Client: The target is 4a-hydroxytetrahydrobiopterin dehydratase from Trebonia sp., possibly a single domain of it, with this sequence: MDKLTSQQVTAELGTTPGWDVADGQLTRTVTRKDFRDALLYVNAIGYLAEQANHHPDIAITSWNKVTLHLVTHSAGGLTAKDFALARQISELG
The starting binder is a nanobody of 114 residues: QVQLQESGGGLVQAGGSLRLSCAASGSSISGNNTGWYRQAPGKQREFVAISDDEYAVYAGSVKGRFTISRDNAKNTVYLQMNSLEPEDTAVYYCNVQRGGNDYWGQGTQVTVSA

In silico complex, binder last:
Amino acid sequence: MDKLTSQQVTAELGTTPGWDVADGQLTRTVTRKDFRDALLYVNAIGYLAEQANHHPDIAITSWNKVTLHLVTHSAGGLTAKDFALARQISELG
Amino acid sequence: QVQLQESGGGLVQAGGSLRLSCAASGSSISGNNTGWYRQAPGKQREFVAISDDEYAVYAGSVKGRFTISRDNAKNTVYLQMNSLEPEDTAVYYCNVQRGGNDYWGQGTQVTVSA
């Protein structure tokens, strides 16, 4: 999977609602109803990550906020893999 | 150990509904995460839904159409599937997460015809 150019990243972001790029990584913070809901949401993300064989950094902060970071370390930046997983995560309900 | 048995699968026309059941024995589902997963022939098992006693999270492909629920008195997990599409055709597996382990049923076939 090849590293995306800046122009390609901008295009991919246009179809990846709720995500931003910061420090060369795709990032999103989602507020859940409470800590239990946040844990359940992280479990769903974990399964999607295993399906994709591509794993975000995941943190629960402020008891109900889930912060995610995606990057393809082997490519040295963002790839289509990062955006594909990000879209699946955005569609979780 | 937890034993799981799915039922309620079958053949249904597109637009139809089915309700899947997953009877658990050997341990209570109360306080544990439960989920539904599916596997079409030649494909990887994919996430459908996960819940605890209060909340649920759904895959994008099924949200709004599928509802996970449970009856703790019957030790049973359910999946109500509405507005079924041919791409929902798969073997559906229930899952219980207990004590750091995943327990799986043997699956029930759902076939959605056009």
């Amino acid at each position: 999977m090849d590293k995306l150019t800046s122009q390609q990243v901008t295009a991919e972001l246009g179809t990846t609602p709720g995500w931003d790029v910061a420090d060369g990584q795709l990032t999103r913070t989602v507020t859940r109803k409470d800590f239990r809901d946040a844990l359940l949401y992280v479990n769903a993300i974990g399964y999607l990550a295993e399906q994709a064989n591509h794993h975000p950094d995941i943190a629960i902060t402020s008891w109900n906020k889930v912060t995610l970071h995606l990057v393809t370390h082997s490519a040295g930046g963002l790839t289509a893999k990062d955006f594909a997983l990000a879209r699946q995560i955005s569609e979780l309900g | 150990q937890v034993q799981l048995q799915e039922s309620g699968g079958g053949l249904v026309q597109a637009g139809g509904s089915l309700r899947l059941s997953c009877a658990a024995s050997g341990s209570s589902i109360s306080g544990n995460n439960t989920g539904w997963y599916r596997q079409a022939p030649g494909k990887q098992r994919e996430f459908v839904a996960i819940s605890d006693d209060e909340y649920a999270v759904y895959a994008g492909s099924v949200k709004g159409r599928f509802t996970i629920s449970r009856d703790n008195a019957k030790n049973t997990v359910y999946l109500q599937m509405n507005s079924l599409e041919p791409e929902d055709t798969a073997v559906y597996y229930c899952n219980v997460q207990r004590g750091g382990n995943d327990y799986w049923g043997q699956g029930t076939q759902v076939t959605v015809s056009a």
Where does the nanobody sit, and how far can these results be trusted?

Consultant: Structures and rankings here are all computed; no affinity has been measured, so whether any design binds is unknown. Binder numbering runs sequentially along the chain, not by an antibody scheme. The modelled site on the target combines helix residues, chiefly R36, D37, L40, N43, A44 and Y47, with loop residues K33, L92 and G93. From the binder's framework, Y37 and F47 lean on target Y47, and K63 hydrogen-bonds to the backbone of target E91. CDR2 supplies most of the rest: I50 and V57 cover the greasy patch around target L40, D52 and E54 form salt bridges with target R36, and Y55 lies across target K33, D34, R36 and D37.

Client: Step 1 combines S30→R in CDR1, Y58→F in CDR2 and D102→E in CDR3. How does the trio fare?

Consultant: It ranks better than the starting design and becomes the baseline, so R30, F58 and E102 carry forward. R30, like S30, has no steady target contact. F58 keeps the backbone-to-backbone hydrogen bond with target G93, which doesn't depend on the tyrosine's hydroxyl. The clearest change is at 102: D102 has no steady contact, while E102 hydrogen-bonds to target Y47 and rests against it. The longer acid may simply reach further, though the three substitutions aren't separated.

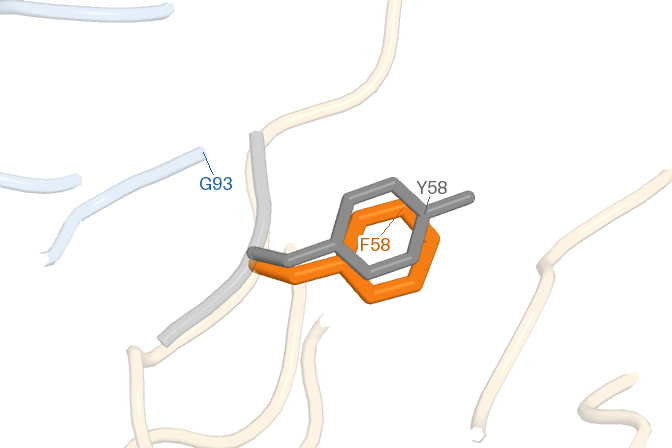
Y58→F in the binder, old side chain gray and new one orange, beside target G93 in blue. In every panel, a dashed line is a polar contact in that particular model; a bond that most other predictions lack is treated as absent in the text.

Client: Step 2 brings N33→V in CDR1 with E54→I and Y55→T in CDR2. What happens to predicted binding?

Consultant: It is far weaker, and the baseline stays. V33 gains contact with target L40, where N33 only grazes L40 and N43. I54 lies against target R36 but has no charge to offer it. T55 gives up most of the broad contact Y55 makes with K33, D34, R36 and D37, along with its hydrogen bond to D34. Losing that large side chain is a likely contributor, but the step can't apportion blame.

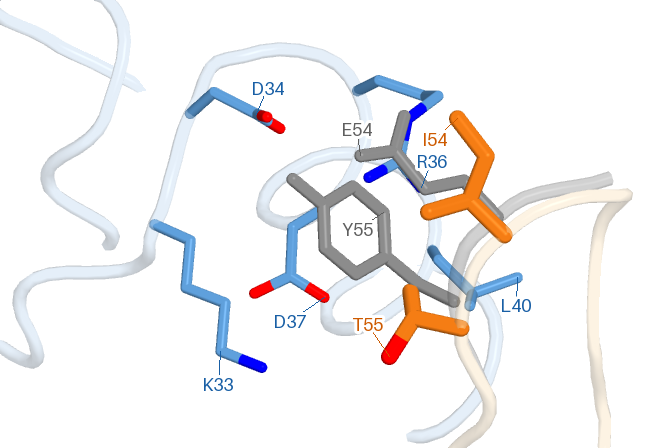
Y55→T and E54→I in the binder, with target K33, D34, R36, D37 and L40.

Client: Step 3 makes S51→T and A59→S in CDR2, plus E102→S in CDR3. Does the calculation favor it?

Consultant: No, it ranks far worse than the baseline. T51 still only skims target L40, and S59 stays at the fringe near target E91 and L92. At 102 the change is plain: the short serine makes no steady contact, so the hydrogen bond and packing that E102 gives target Y47 both vanish. I50 also loses its touch on target A44. The loss at 102 probably matters, though the other two substitutions may share in it.

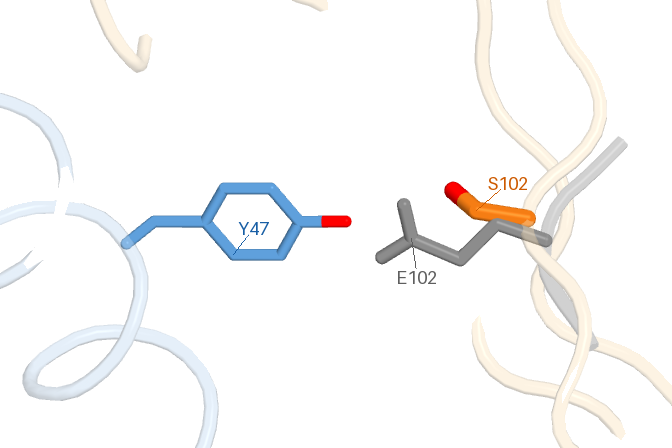
E102→S in the binder, beside target Y47.

Client: Step 4 puts two aromatics in, N33→Y in CDR1 and Q97→W in CDR3, along with G99→S in CDR3. Is this a better or poorer predicted binder?

Consultant: Poorer than the baseline. Y33 settles against target L40 and N43, which N33 only brushes. W97 covers target Y47 and keeps a hydrogen bond to it, but loses the one Q97 makes to target N43. S99, like G99, has no steady contact, and E102 no longer rests against Y47. One reading is that added aromatic surface doesn't repay the lost polar contact and disturbed neighbor.

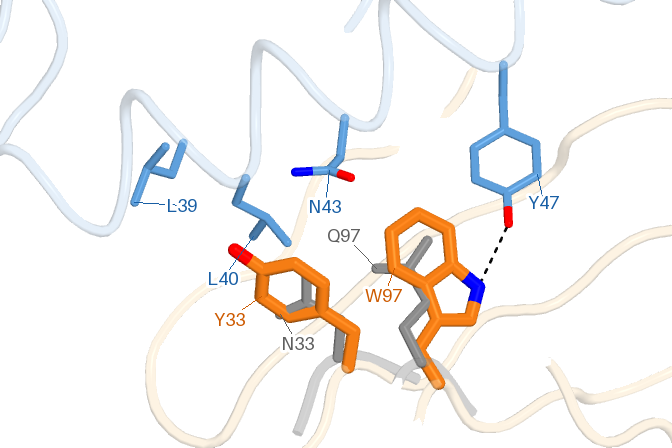
N33→Y and Q97→W in the binder, with target L39, L40, N43 and Y47.

Client: Step 5 has S51→K and Y55→Q in CDR2 and N95→L in CDR3. How does it rank?

Consultant: Worse than the baseline. K51 does no more than S51 did, lightly touching target L40. Q55 keeps contact only with target D37, losing Y55's reach over K33, D34 and R36 and its hydrogen bond to D34. L95 gains packing against target Y47, which N95 merely grazes. Nearby, I50 loses A44 and D52 loses its packing against R36. The reduced contact at 55 is a plausible cause, but not an isolated one.

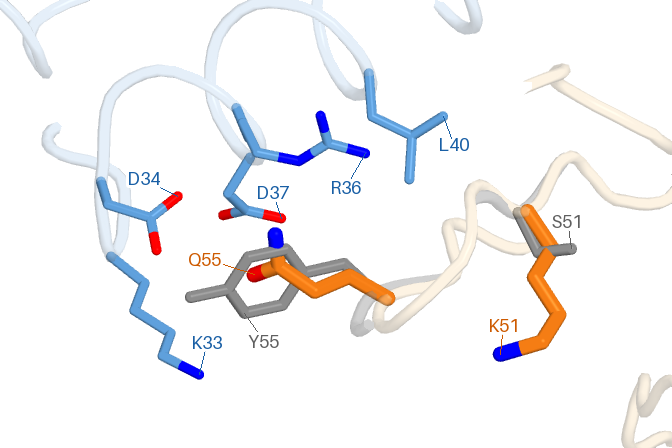
Y55→Q and S51→K in the binder, with target K33, D34, R36, D37 and L40.

Client: Step 6 is a single substitution in CDR2, Y55→E. What does an acid do there?

Consultant: Predicted affinity decreases sharply, and Y55 stays in the baseline. E55 forms a salt bridge with target K33 but sits near the like charge of target D37, and the tyrosine's broad contact is gone. Elsewhere, Q97 loses its hydrogen bond to target N43 and E102 its packing against target Y47. This time the substitution stands alone, so the drop belongs to it; the new salt bridge apparently doesn't cover the losses.

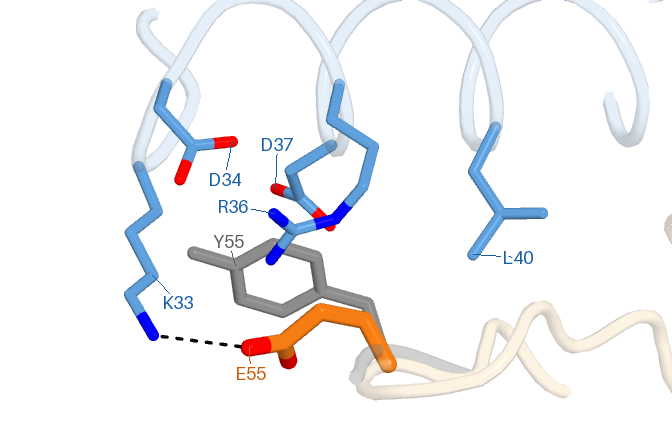
Y55→E in the binder, with target K33, D34, R36, D37 and L40.

Client: Step 7 returns to that position with the shorter acid, Y55→D, and adds V57→L and A59→V, all in CDR2. Where does that land?

Consultant: It ranks better than the baseline and replaces it, carrying D55, L57 and V59 forward. D55 has the same kind of contacts as E55: a salt bridge with target K33 and an unfavorable closeness to D37. L57 covers target L40, Y41, A44 and G93, where V57 covers L40, A44 and L92. V59 remains a light contact near target L48, E91 and L92. The larger greasy side chains may help, but the contacts don't show why aspartate is tolerated here when glutamate alone is not.

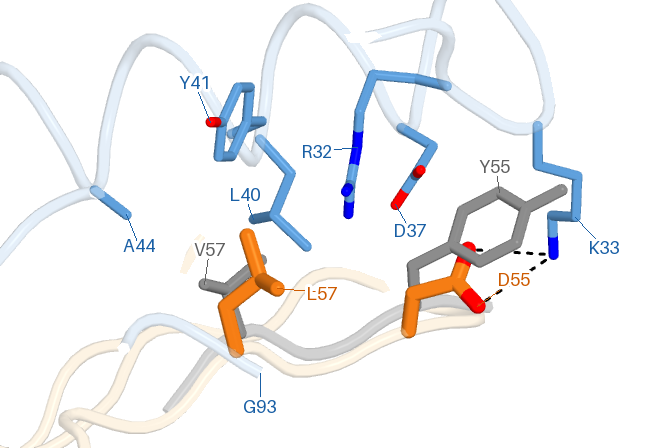
V57→L and Y55→D in the binder, with target R32, K33, D37, L40, Y41, A44 and G93.

Client: Step 8 changes one CDR2 residue on this new baseline, I50→N. What is the effect?

Consultant: Predicted binding is far weaker. I50 rests against target L40, N43, A44 and Y47, near the middle of the interface. N50 gains hydrogen bonds to the L40 backbone and to N43, and Q97 regains one to N43, yet the contact with A44 and Y47 disappears. Since nothing else changes, the cost is that of the substitution itself. Burying a polar side chain in a greasy pocket is the likely reason.

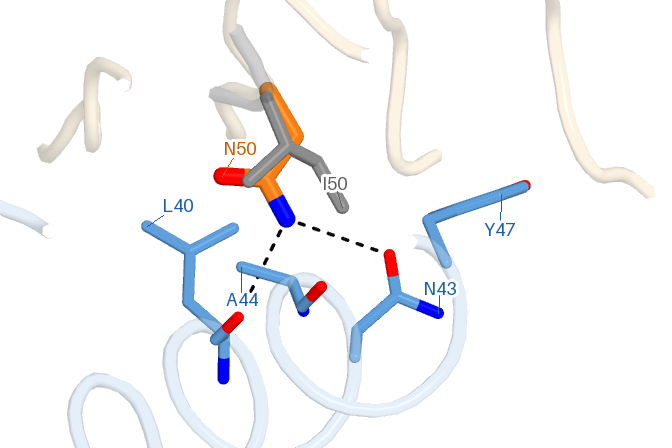
I50→N in the binder, with target L40, N43, A44 and Y47.

Client: Step 9 pairs N33→L in CDR1 with F58→I in CDR2 and E102→G in CDR3. Better or worse?

Consultant: Worse than the baseline. L33 rests on target N43, a modest gain. I58 preserves the backbone hydrogen bond with target G93, as F58 does. G102 has no side chain, so both contacts between E102 and target Y47 are lost; Q97 also stops packing against Y47, and I50 drops A44. The weakened hold on Y47 fits the result, without proving which substitution is responsible.

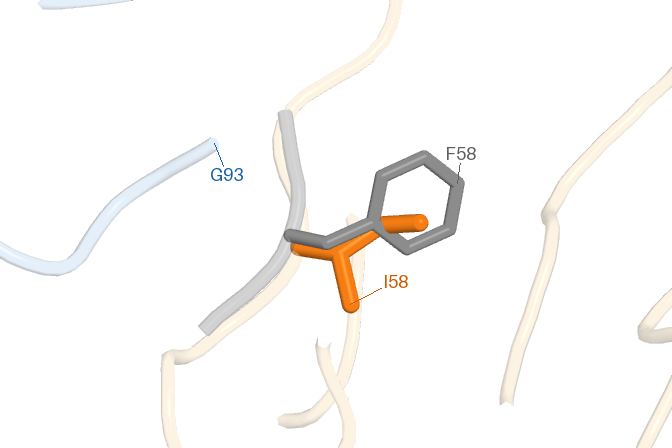
F58→I in the binder, beside target G93.

Client: Step 10 has N33→W in CDR1, D52→Y in CDR2 and Q97→N in CDR3. How does the calculation see it?

Consultant: It disfavors the trio heavily. W33 lies against target L39 and L40. Y52 still touches target R36 but loses D52's negative charge and its contact with L40, although neighboring D53 picks up a salt bridge with R36. N97, shorter than Q97, makes no steady contact, ending the hydrogen bond and packing with target Y47. Several useful contacts go at once, so no single culprit emerges.

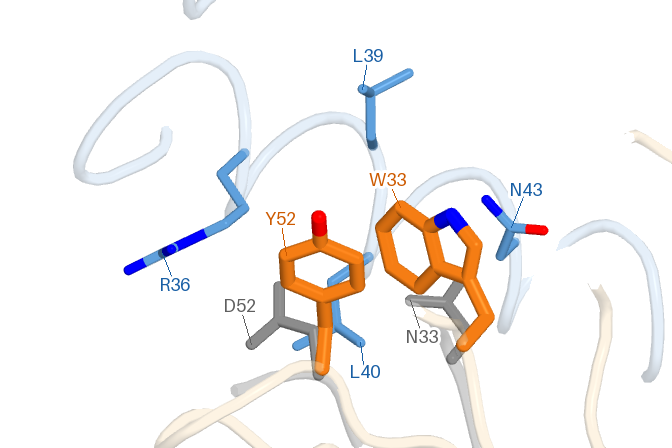
N33→W and D52→Y in the binder, with target R36, L39, L40 and N43.

Client: Step 11 stays in CDR2 with D55→Q, L57→T and F58→H. What becomes of the interface?

Consultant: The design ranks far worse, and the model can't place it reliably on the target. The baseline has D55 bridging to target K33, L57 covering L40, Y41, A44 and G93, and F58 bonded through its backbone to G93. With no trustworthy contacts for the new residues, only chemistry is left: the trio removes a charge and replaces two greasy side chains with more polar ones, which may suit this patch poorly.

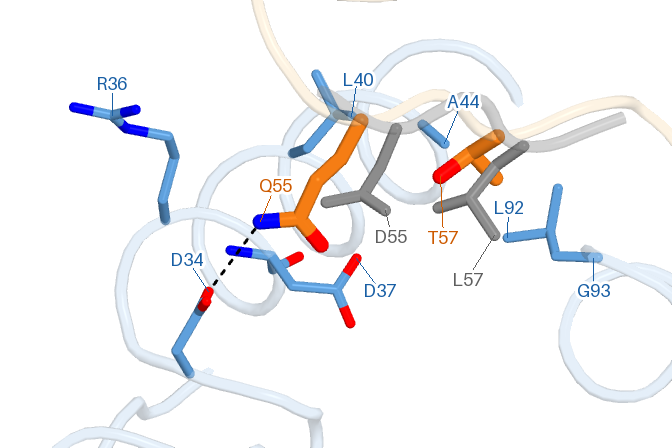
L57→T and D55→Q in the binder, with target D34, R36, D37, L40, A44, L92 and G93.

Client: Step 12 combines D52→S and A56→P in CDR2 with E102→A in CDR3. Does it hold up?

Consultant: It is a far poorer predicted binder than the baseline, again without a dependable placement. D52 normally rests against target R36 and L40, A56 skims L40 and G93, and E102 holds Y47. Two acids are lost, and proline can restrict a loop's shape; any of these could contribute, and the contacts can't say which.

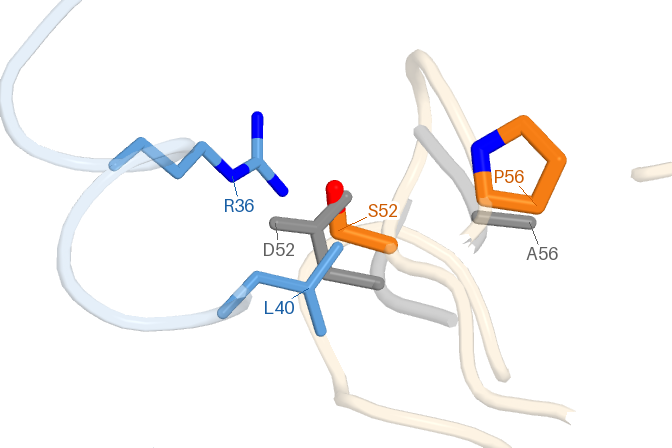
D52→S and A56→P in the binder, with target R36 and L40.

Client: Step 13 makes I50→D and L57→Y in CDR2 and E102→Y in CDR3. What is the outcome?

Consultant: Predicted affinity decreases by a large margin, and no binding arrangement can be relied on. I50 and L57 are the two greasy side chains covering target L40 and A44, while E102 contacts Y47. Placing a charge at 50 is a reasonable suspect, since even neutral asparagine alone does badly there, but the other two substitutions remain untested by themselves.

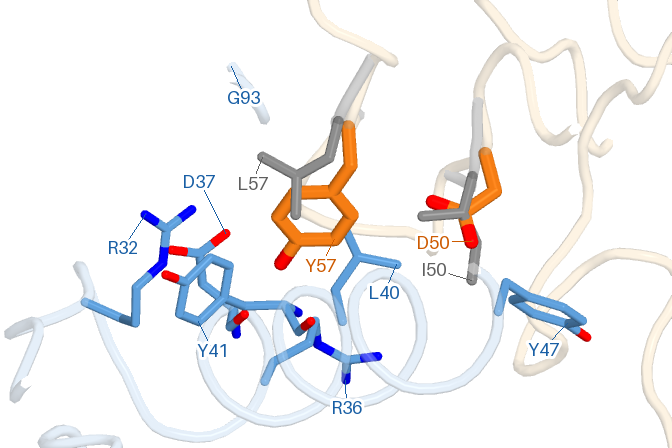
L57→Y and I50→D, the variant laid onto the earlier design's pose, with target R32, R36, D37, L40, Y41, Y47 and G93.

Client: Step 14 puts tyrosines back in CDR2, D55→Y and F58→Y, with E102→N in CDR3. Does the old chemistry return?

Consultant: The contacts do, but the ranking is far worse than the baseline. Y55 again spreads over target K33, D34, R36 and D37 and hydrogen-bonds to D34. Y58 keeps the backbone bond to G93. N102 retains a hydrogen bond to target Y47 but not the packing, F47 loses L48, and I50 loses A44. These modest losses don't fully explain so large a drop.

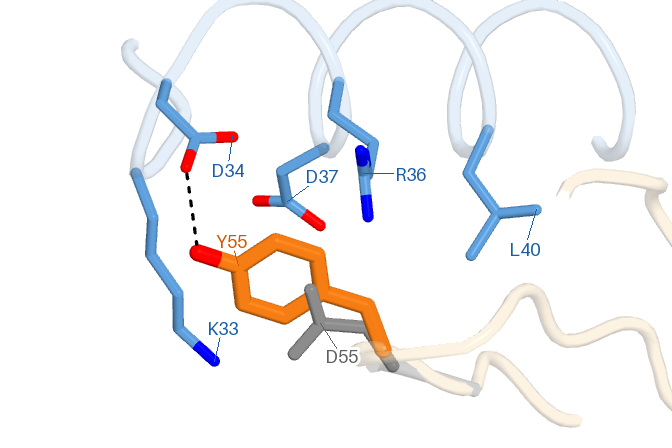
D55→Y in the binder, with target K33, D34, R36, D37 and L40.

Client: Step 15 has N33→L in CDR1 with D55→N and L57→A in CDR2. How does it compare?

Consultant: It ranks far below the baseline. L33 rests on target N43. N55 swaps the salt bridge with target K33 for an uncharged hydrogen bond and touches D37. A57 is too small to do more than graze L40, A44 and G93, and it loses Y41. Y37 gains a hydrogen bond to target Y47, while Q97 stops packing there. The shrunken greasy contact at 57 is a likely factor, alongside the lost charge.

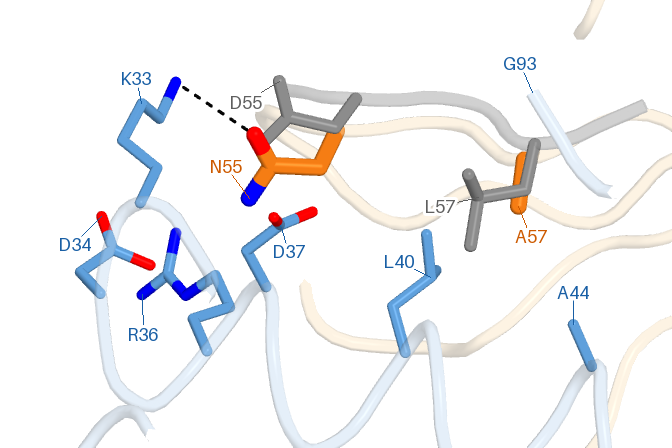
D55→N and L57→A in the binder, with target K33, D34, R36, D37, L40, A44 and G93.

Client: Step 16 takes L57→V and F58→Y in CDR2, with E102→S in CDR3. Stronger or weaker?

Consultant: Far weaker, by prediction. V57 still covers target L40 and A44, trading Y41 and G93 for L92. Y58 holds its backbone bond to G93. S102 again leaves target Y47 without a partner at that position, and I50 withdraws from both A44 and Y47. The thinner contact around Y47 probably counts against it, but the three substitutions stay entangled.

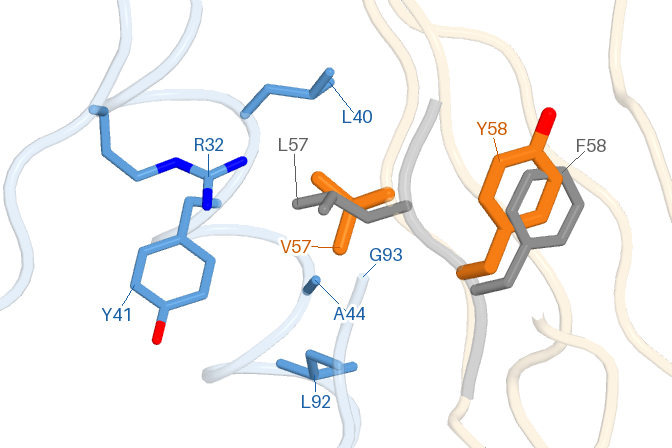
L57→V and F58→Y in the binder, with target R32, L40, Y41, A44, L92 and G93.

Client: Step 17 changes only L57→I in CDR2. Does the branching matter?

Consultant: Hardly: it ranks about level with the baseline, which keeps L57. I57 covers target L40, Y41 and A44 just as L57 does, exchanging G93 for L92. The two side chains are equal in size and equally greasy, which likely explains the tie.

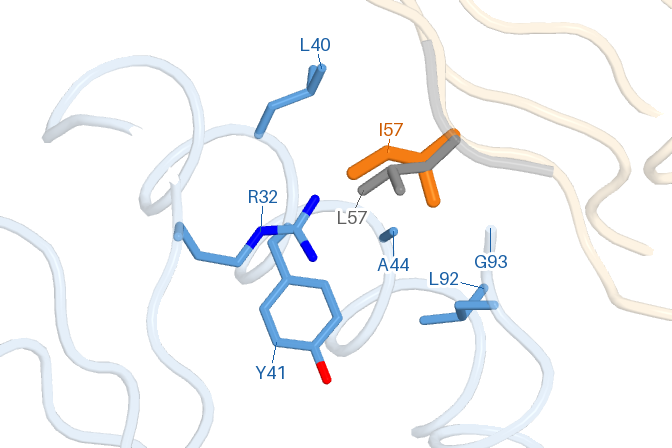
L57→I in the binder, with target R32, L40, Y41, A44, L92 and G93.

Client: Step 18 joins D52→M and L57→S in CDR2 with Q97→Y in CDR3. What does the prediction say?

Consultant: It ranks far worse than the baseline, and the pose is too uncertain to read contacts from. At stake are D52's contact with target R36 and L40, L57's cover over L40, Y41, A44 and G93, and Q97's hydrogen bond and packing with Y47. Serine at 57 is small and polar on a greasy patch, a plausible weakness, though not one shown separately.

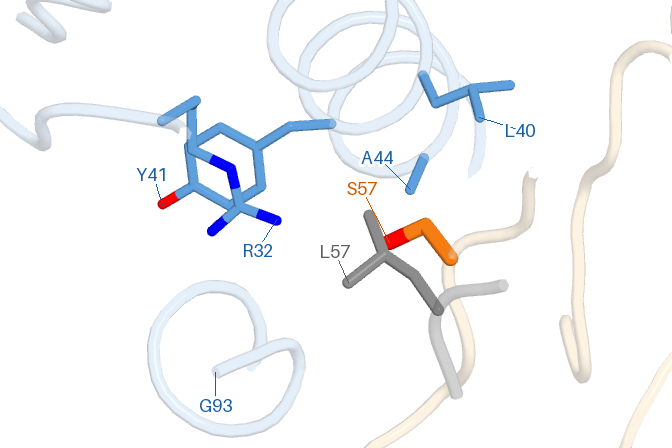
L57→S in the binder, with target R32, L40, Y41, A44 and G93.

Client: Step 19 is one substitution in CDR1, N33→H. What does histidine do there?

Consultant: It ranks better than the baseline and takes its place, so H33 is kept. N33 only brushes target L40 and N43; H33 rests against both and hydrogen-bonds to N43. N95 and Q97 also gain hydrogen bonds, to target Y47 and N43 respectively. The gain belongs to this substitution alone, and histidine's mix of aromatic surface and polarity plausibly suits a spot between a greasy and a polar residue.

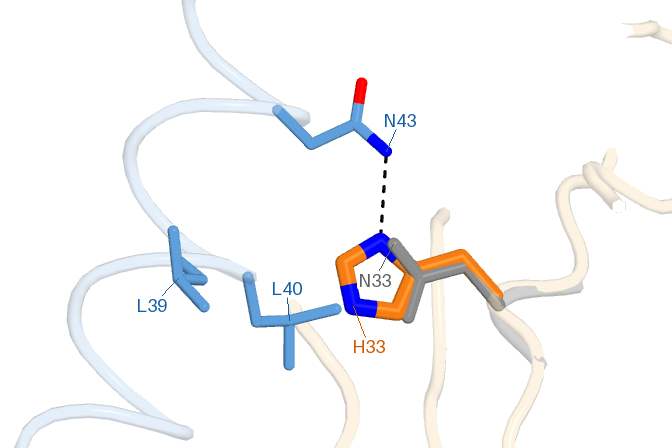
N33→H in the binder, with target L39, L40 and N43.

Client: Which design ranks best overall, and what does it contain?

Consultant: The step 19 design does, far better than the start by prediction. It carries S30→R, N33→H, Y55→D, V57→L, Y58→F, A59→V and D102→E, with this sequence: QVQLQESGGGLVQAGGSLRLSCAASGSSIRGNHTGWYRQAPGKQREFVAISDDEDALFVGSVKGRFTISRDNAKNTVYLQMNSLEPEDTAVYYCNVQRGGNEYWGQGTQVTVSA

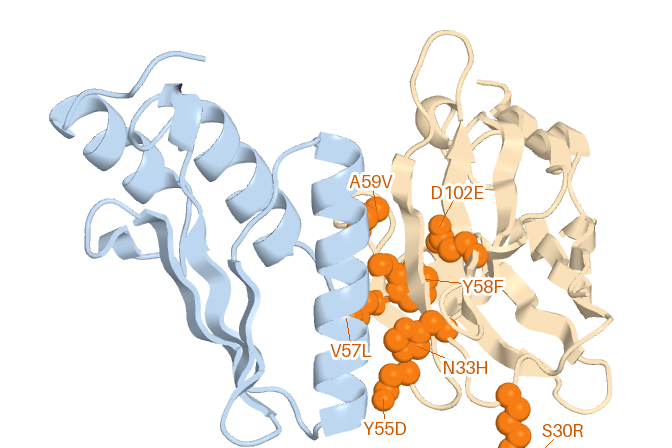
The whole final complex, target pale blue and binder pale orange, with side chains that differ from the start as orange spheres.

Client: So what does this target want from a binder?

Consultant: The predictions favor a greasy center with polar contacts around it. Position 50 needs a greasy side chain such as isoleucine against target L40, N43, A44 and Y47; asparagine alone is costly. Position 57 wants leucine or isoleucine over L40 and Y41, and every design with a smaller or more polar residue in place of L57 ranks far worse, though always with other changes alongside.

At 33, histidine is the clear choice. Valine, leucine, tyrosine and tryptophan all appear in losing designs, never alone, so extra bulk without the right polar contact looks unpromising rather than excluded. At 102, glutamate suits target Y47, and each design that replaces it ranks lower, again in company. The same caution covers Q97, which bonds to N43 and Y47, and D52, whose negative charge pairs with R36.

Position 55 is the least settled. Aspartate works within the best design and bridges to K33 and R36, yet glutamate alone fails on the earlier baseline, so charge by itself is no guide. At 58, the backbone bond to G93 survives phenylalanine, tyrosine and isoleucine alike, so that bond can't explain their different rankings. What the predictions advise against most clearly is polarity at 50; next, with less certainty, come shrinking 57 and giving up the contacts with Y47.